A tyrosine, offering both an aromatic face and a hydroxyl, marked one end of the binding site on the target, a four helix bundle protein from Bacillota. The designs were variants of a 92-residue minibinder. Nothing was measured experimentally; all structures and binding effects were computed.

Target sequence: MTQKEFQAVFRKQVRQCEGLLIQKAKEYTGDNPDRLSAFKAAAAIQDSTPQRALAGMMAKHIISIYDMCFTDRKTFELAVWEEKITDSLNYLFLLKAVIKEELEHQSD

Starting binder sequence: GFSLLELKLILKQNVKYMNKAFDEFEKSAKKFLKKNKIDAKKQLKDARKDFDDQIDEVKGSKYAYNPIKLPLLLPEVYWNTIFNWVIDVLYK

Predicted structure:
Amino acid sequence: MTQKEFQAVFRKQVRQCEGLLIQKAKEYTGDNPDRLSAFKAAAAIQDSTPQRALAGMMAKHIISIYDMCFTDRKTFELAVWEEKITDSLNYLFLLKAVIKEELEHQSD
Amino acid sequence: GFSLLELKLILKQNVKYMNKAFDEFEKSAKKFLKKNKIDAKKQLKDARKDFDDQIDEVKGSKYAYNPIKLPLLLPEVYWNTIFNWVIDVLYK
Repeated sequence: MTQKEFQAVFRKQVRQCEGLLIQKAKEYTGDNPDRLSAFKAAAAIQDSTPQRALAGMMAKHIISIYDMCFTDRKTFELAVWEEKITDSLNYLFLLKAVIKEELEHQSD
Repeated sequence: GFSLLELKLILKQNVKYMNKAFDEFEKSAKKFLKKNKIDAKKQLKDARKDFDDQIDEVKGSKYAYNPIKLPLLLPEVYWNTIFNWVIDVLYK
């Protein structure tokens, strides 16, 4: 794979992540202006944190990728790889957003 | 490593811990619904059933006797079920 081909793979993956995050924003937040509101609500009911909720929710996707890497590489279609990779990346993007907001609210 | 008996005990303990955690969620969810005057007891019963079904799926899976992956997969069932309930109650 050339450097140019890899850049195309990366750009496509970023577009896939963005499209899914926009779709999920509409489905999960409705009219709420806070993109993170559902994660905060789920955590608050449990006296927990959005970080712990996101960590819990992403675990299955990370484990699935790990297992797929140790299975015969012809067992899974590209679409299955793309689904697991996209979901995992988006949980990490959401986690970054939660951490950024939390650290910015902790006054320097 | 672990004997089969030890792995069965680890599974039992992890499932017991997750059931206790979900019981506490149900208590907190009921208080939340009462405080906010939301009628969503059916959705909470459905969430419990979904949690129980997914726990049984993990217990029957190849991960049931994996002492590294099991403790990661059970919390995923818990948080995913709670998140879906929040979506159903607050955003639909």

That tyrosine, target Y28, lay against binder F83, I87 and Y91. All belonged to helix 3, which supplied most of the starting interface. The middle of this helix crossed target A42, Q46, G56 and M57, and its beginning met target K60, I63 and D67. Binder helix 1 added a flanking patch at target I45 and Q46. Each mutant carried one mutation in the binder and was compared with its parent, the best design up to that point.

## Mutant 1: A29→E

A29→E was predicted to impair binding. In the parent, this helix 1 alanine only grazed target I45, and the mutant could not be placed reliably on the target. A longer, charged side chain probably suited the surroundings of a hydrophobic isoleucine poorly. Alanine was kept.

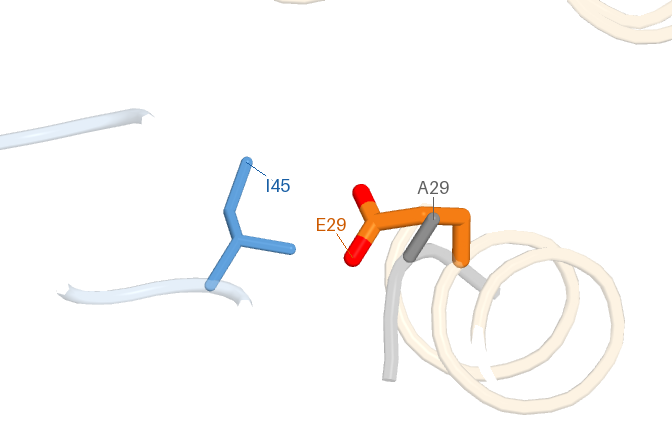
Binder A29→E beside target I45, with the old side chain in gray, the new one in orange and the target in blue. In every panel, a dashed line is a polar contact in that particular model; some don't hold up in repeat predictions, and the text doesn't count them.

## Mutant 2: F83→T

The F83→T mutant was predicted to bind worse and was set aside. From helix 3, the phenylalanine had filled a hydrophobic patch formed by target Y28, A38, F39 and M57. No dependable binding geometry emerged with threonine, which was probably too short and too polar to replace the ring.

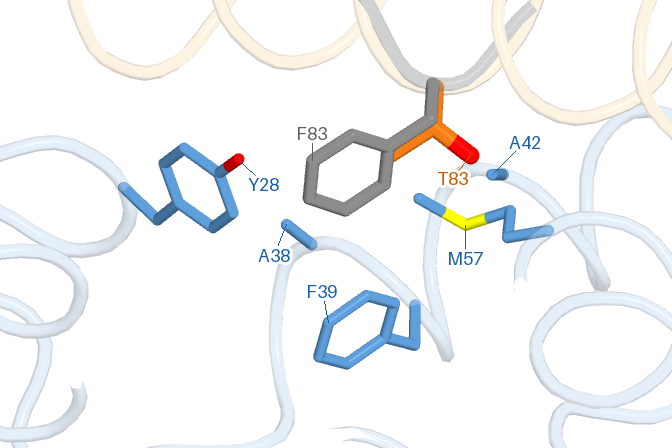
Binder F83→T with target Y28, A38, F39, A42 and M57.

## Mutant 3: I82→M

With I82→M, the design was predicted to bind far worse. The helix 3 isoleucine had rested on target A42 and Q46, whereas the mutant's placement was uncertain. Both residues are hydrophobic, so the loss suggested that shape mattered, with a compact branched side chain fitting better than a long flexible one. I82 stayed.

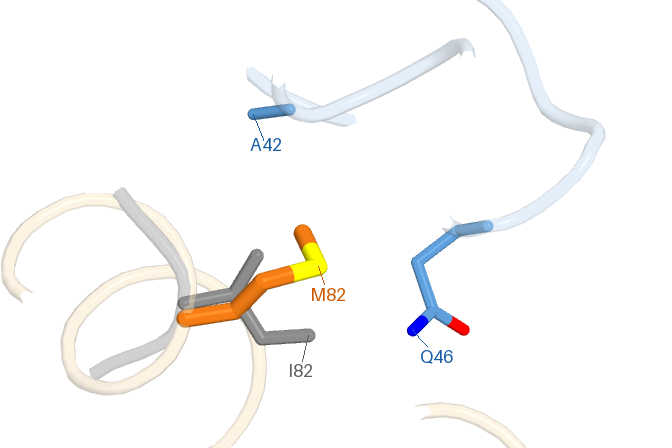
Binder I82→M with target A42 and Q46.

## Mutant 4: I87→F

I87→F was predicted to impair binding severely. The parent's isoleucine, late in helix 3, leaned against target Y28. Aromatic rings can pair favorably, but this mutant gave no convincing complex, perhaps because the larger, rigid ring lacked room beside the tyrosine. The parent was retained.

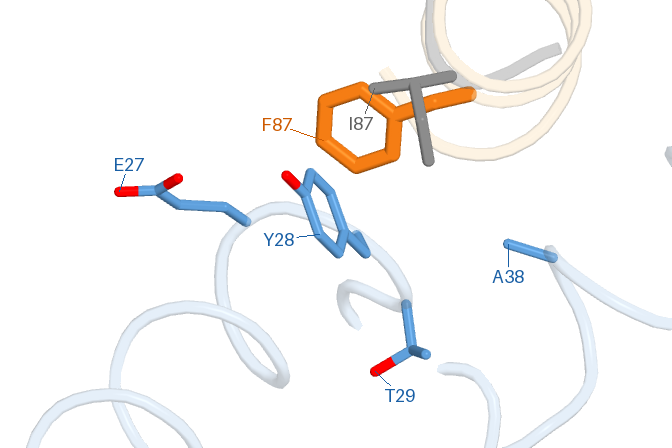
Binder I87→F with target E27, Y28, T29 and A38.

## Mutant 5: K69→N

Predicted binding worsened with K69→N, and the mutation was dropped. Near the start of helix 3, the lysine had lain along target I63 and Y66 and formed a salt bridge with target D67. The mutant's contacts could not be assigned with confidence. Short, neutral asparagine presumably supplied neither the charge nor the hydrocarbon stem that those interactions used.

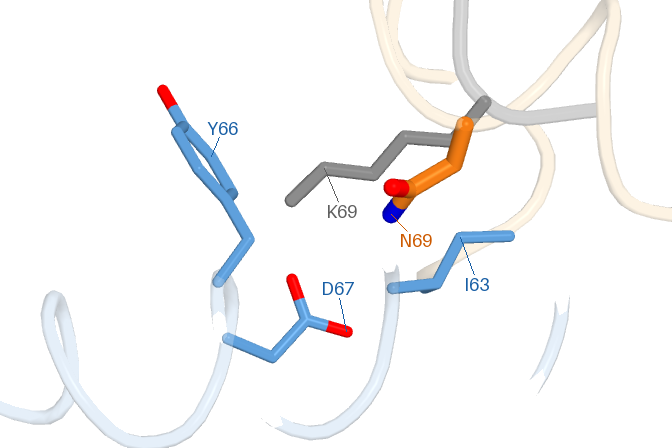
Binder K69→N with target I63, Y66 and D67.

## Mutant 6: L73→K

The design carrying L73→K was predicted to bind worse. This helix 3 leucine had sat against target K60 and I63, and no settled arrangement was found after its replacement. Lysine may have weakened the hydrophobic contact while bringing a positive charge near the target's own lysine. Leucine remained.

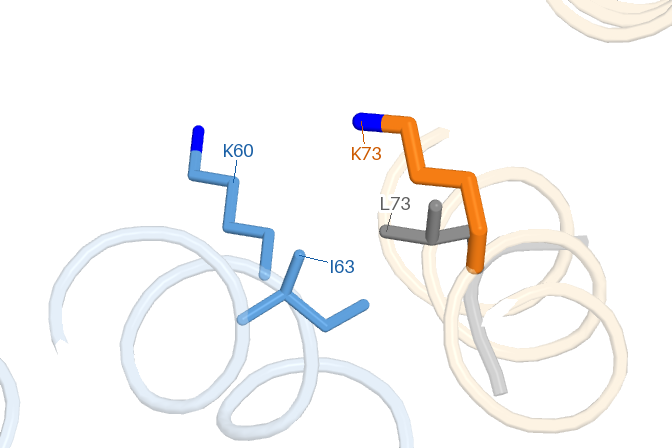
Binder L73→K with target K60 and I63.

## Mutant 7: F25→Q

F25→Q was predicted to impair binding and was not kept. The ring had reached from helix 1 to cover target I45 and Q46, while the glutamine mutant lacked a trustworthy docked structure. The likely cost was the loss of nonpolar character in this flanking patch.

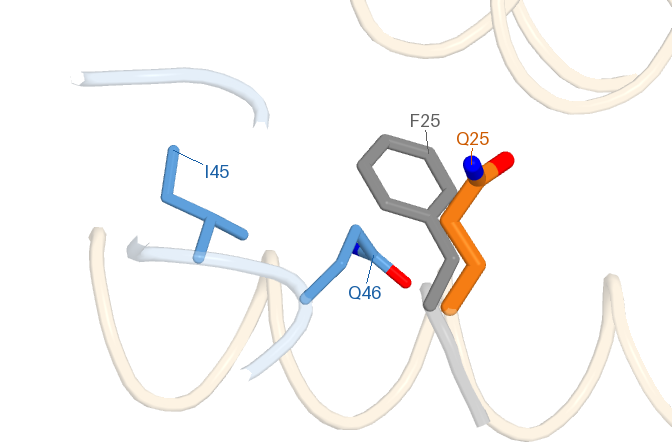
Binder F25→Q with target I45 and Q46.

## Mutant 8: K62→Q

K62→Q was predicted to leave binding about the same. The lysine, in a binder loop, had only brushed target D67, and glutamine made no lasting contact with the target. The positive charge at this position apparently contributed little despite the nearby aspartate. With no gain, the parent stood.

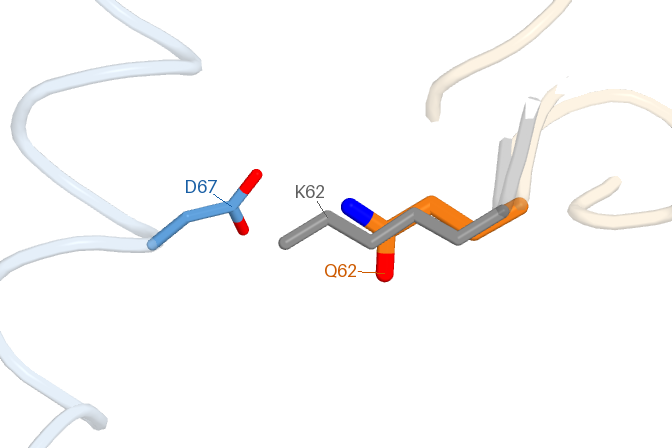
Binder K62→Q with target D67.

## Mutant 9: F25→V

The F25→V mutant was predicted to bind about as well as the parent. Valine kept the contact with target Q46 but gave up target I45. Elsewhere, binder W85 now met target I45 and binder V86 reached target A41, while binder I82 lost target Q46. These shifts may have offset the missing ring. Set beside the glutamine result, this suggested that hydrophobic character mattered more than size at position 25. The mutation was not carried forward.

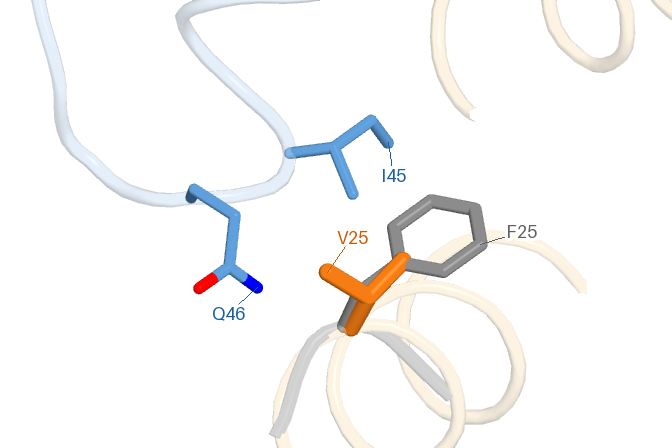
Binder F25→V with target I45 and Q46.

## Mutant 10: E76→I

E76→I was predicted to impair binding greatly. In the middle of helix 3, the glutamate had fitted against target G56, M57 and K60; the mutant yielded no reliable complex. Glycine leaves the target backbone exposed here, and a nonpolar side chain that branches close to its own backbone may have crowded that surface while offering no polar partner. The parent was unchanged.

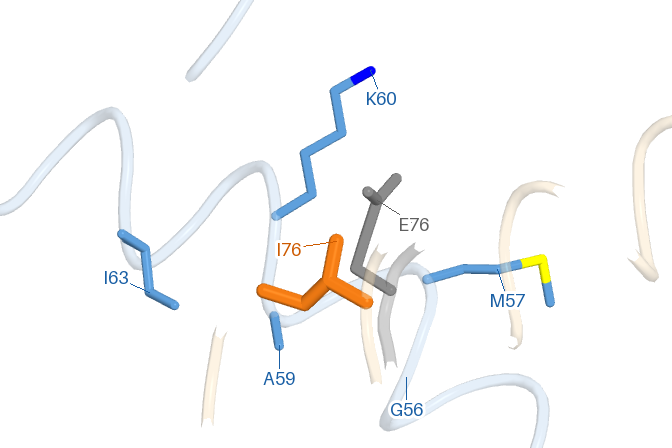
Binder E76→I with target G56, M57, A59, K60 and I63.

## Mutant 11: K62→F

With K62→F, the design was predicted to bind worse, so lysine was retained. The loop residue had been only marginally in touch with target D67, and the mutant's position on the target was unresolved. Because glutamine had been tolerated, the bulky hydrophobic ring seemed a likelier cause than the lost charge, but the contacts did not explain the result.

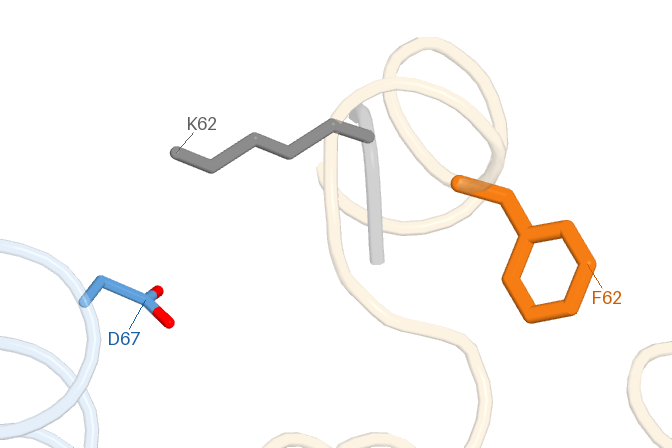
Binder K62→F, laid onto the parent's pose, with target D67.

## Mutant 12: F83→N

F83→N was predicted to impair binding and was discarded. It removed the ring that had nestled among target Y28, A38, F39 and M57, and left no well-defined binding mode. Asparagine and threonine together suggested that this patch needed a large nonpolar group, although neither separated the effect of size from that of polarity.

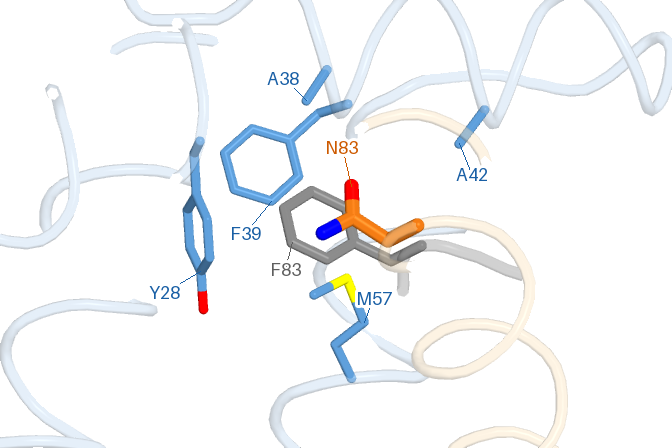
Binder F83→N with target Y28, A38, F39, A42 and M57.

## Mutant 13: N80→D

N80→D was predicted to improve binding. The helix 3 asparagine had scarcely reached target M57, whereas aspartate formed a salt bridge with target K60. Binder E76 also gained hydrogen bonds to the backbone of target A59 and K60, and binder V86 came against target A41. Aspartate is nearly the same shape as asparagine, so the benefit probably came from adding a complementary charge without adding bulk. This mutant became the parent.

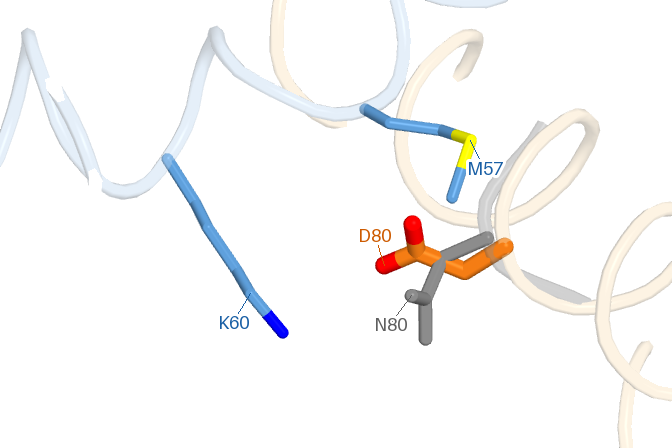
Binder N80→D with target M57 and K60.

## Mutant 14: E76→S

Adding E76→S gave a design predicted to bind better. Glutamate had contacted target G56, M57 and K60, with hydrogen bonds to the backbone of A59 and K60. Serine stayed against K60 and bonded to the backbone of G56 and K60. Its predecessor's contact with M57 disappeared, as did that between binder V86 and target A41.

A small hydroxyl side chain plausibly suited this close approach to the target backbone, consistent with the poor showing of isoleucine. Binder D80 may also have made a further negative charge unnecessary, though serine was never tried without it. The new parent carried both mutations.

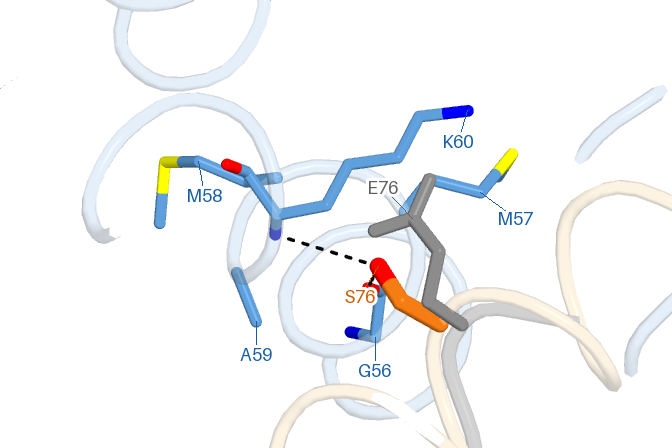
Binder E76→S with target G56, M57, M58, A59 and K60.

## Mutant 15: A21→Q

Predicted binding was essentially unchanged by A21→Q. At this helix 1 position, alanine and glutamine alike made only glancing contact with target Q46. The longer side chain apparently found no useful partner at the rim of the interface, and it was not adopted.

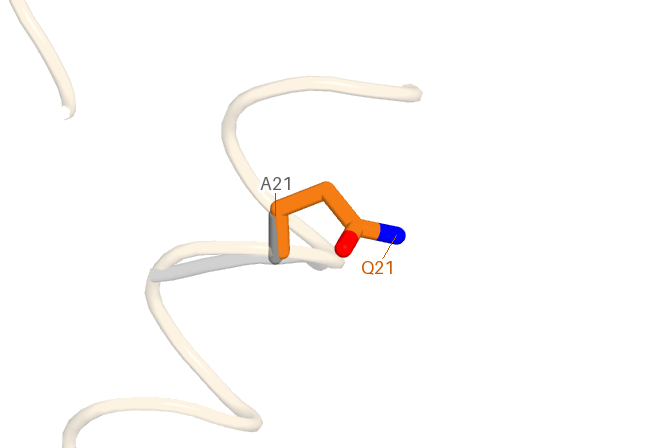
Binder A21→Q, with no target residue close enough to be drawn.

## Mutant 16: P75→Q

The P75→Q mutant was predicted to bind better than its parent. Proline had made no persistent target contact, and glutamine only skimmed target G56, so the contacts explained little. Proline lacks the backbone amide hydrogen used in helical hydrogen bonding, and replacing it may have steadied helix 3 next to binder S76. The mutation was kept.

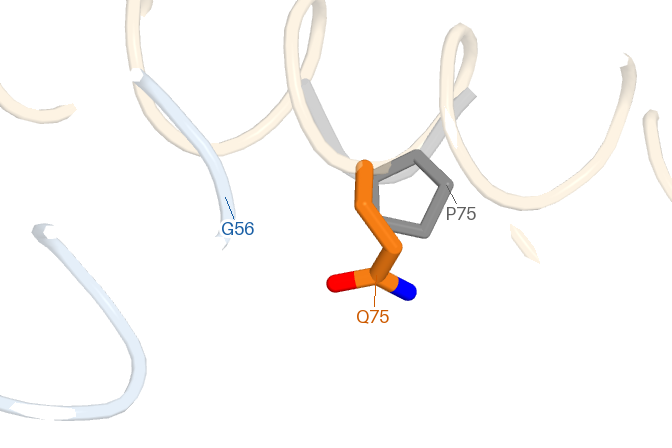
Binder P75→Q with target G56.

## The resulting design

The best design overall was mutant 16, which combined N80→D, E76→S and P75→Q. It was predicted to bind far better than the starting design, and its interface was modelled with confidence.

Final binder sequence: GFSLLELKLILKQNVKYMNKAFDEFEKSAKKFLKKNKIDAKKQLKDARKDFDDQIDEVKGSKYAYNPIKLPLLLQSVYWDTIFNWVIDVLYK

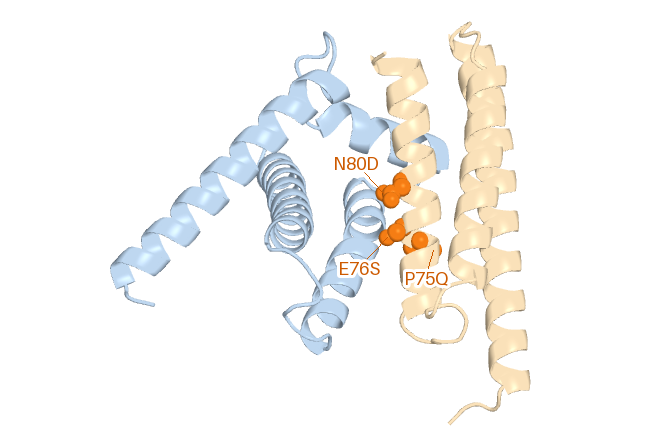
The whole final complex, with the target in pale blue, the binder in pale orange and the side chains that differ from the start as orange spheres.

## What this target wanted from a binder

The predictions favored a helix with closely fitted hydrophobic side chains: a large ring at binder position 83 for the patch around target F39 and M57, isoleucine at 82 and 87, and leucine at 73. On helix 1, position 25 accepted either phenylalanine or valine. Binder W79 lay across target A43, Q46, S48, R52, A53 and G56, while binder Y63, Y78 and Y91 hydrogen-bonded to target D67, Q46 and S37, respectively. The tryptophan and these tyrosines were never mutated, so their importance was inferred from contacts alone.

Toward the charged end of the site, the predictions favored lysine at binder position 69 opposite target D67, and aspartate at 80 opposite target K60. Alongside that aspartate, they preferred a small hydrogen-bonding serine at 76 against the target backbone, and glutamine over proline at 75.

They disfavored polar or charged replacements at binder positions 25, 29, 73 and 83, a short neutral residue at 69, and an aromatic ring at loop position 62. The largest predicted losses came from methionine at 82, phenylalanine at 87 and isoleucine at 76. All were hydrophobic replacements, which suggested that a nonpolar side chain served this target only where its shape and surroundings matched.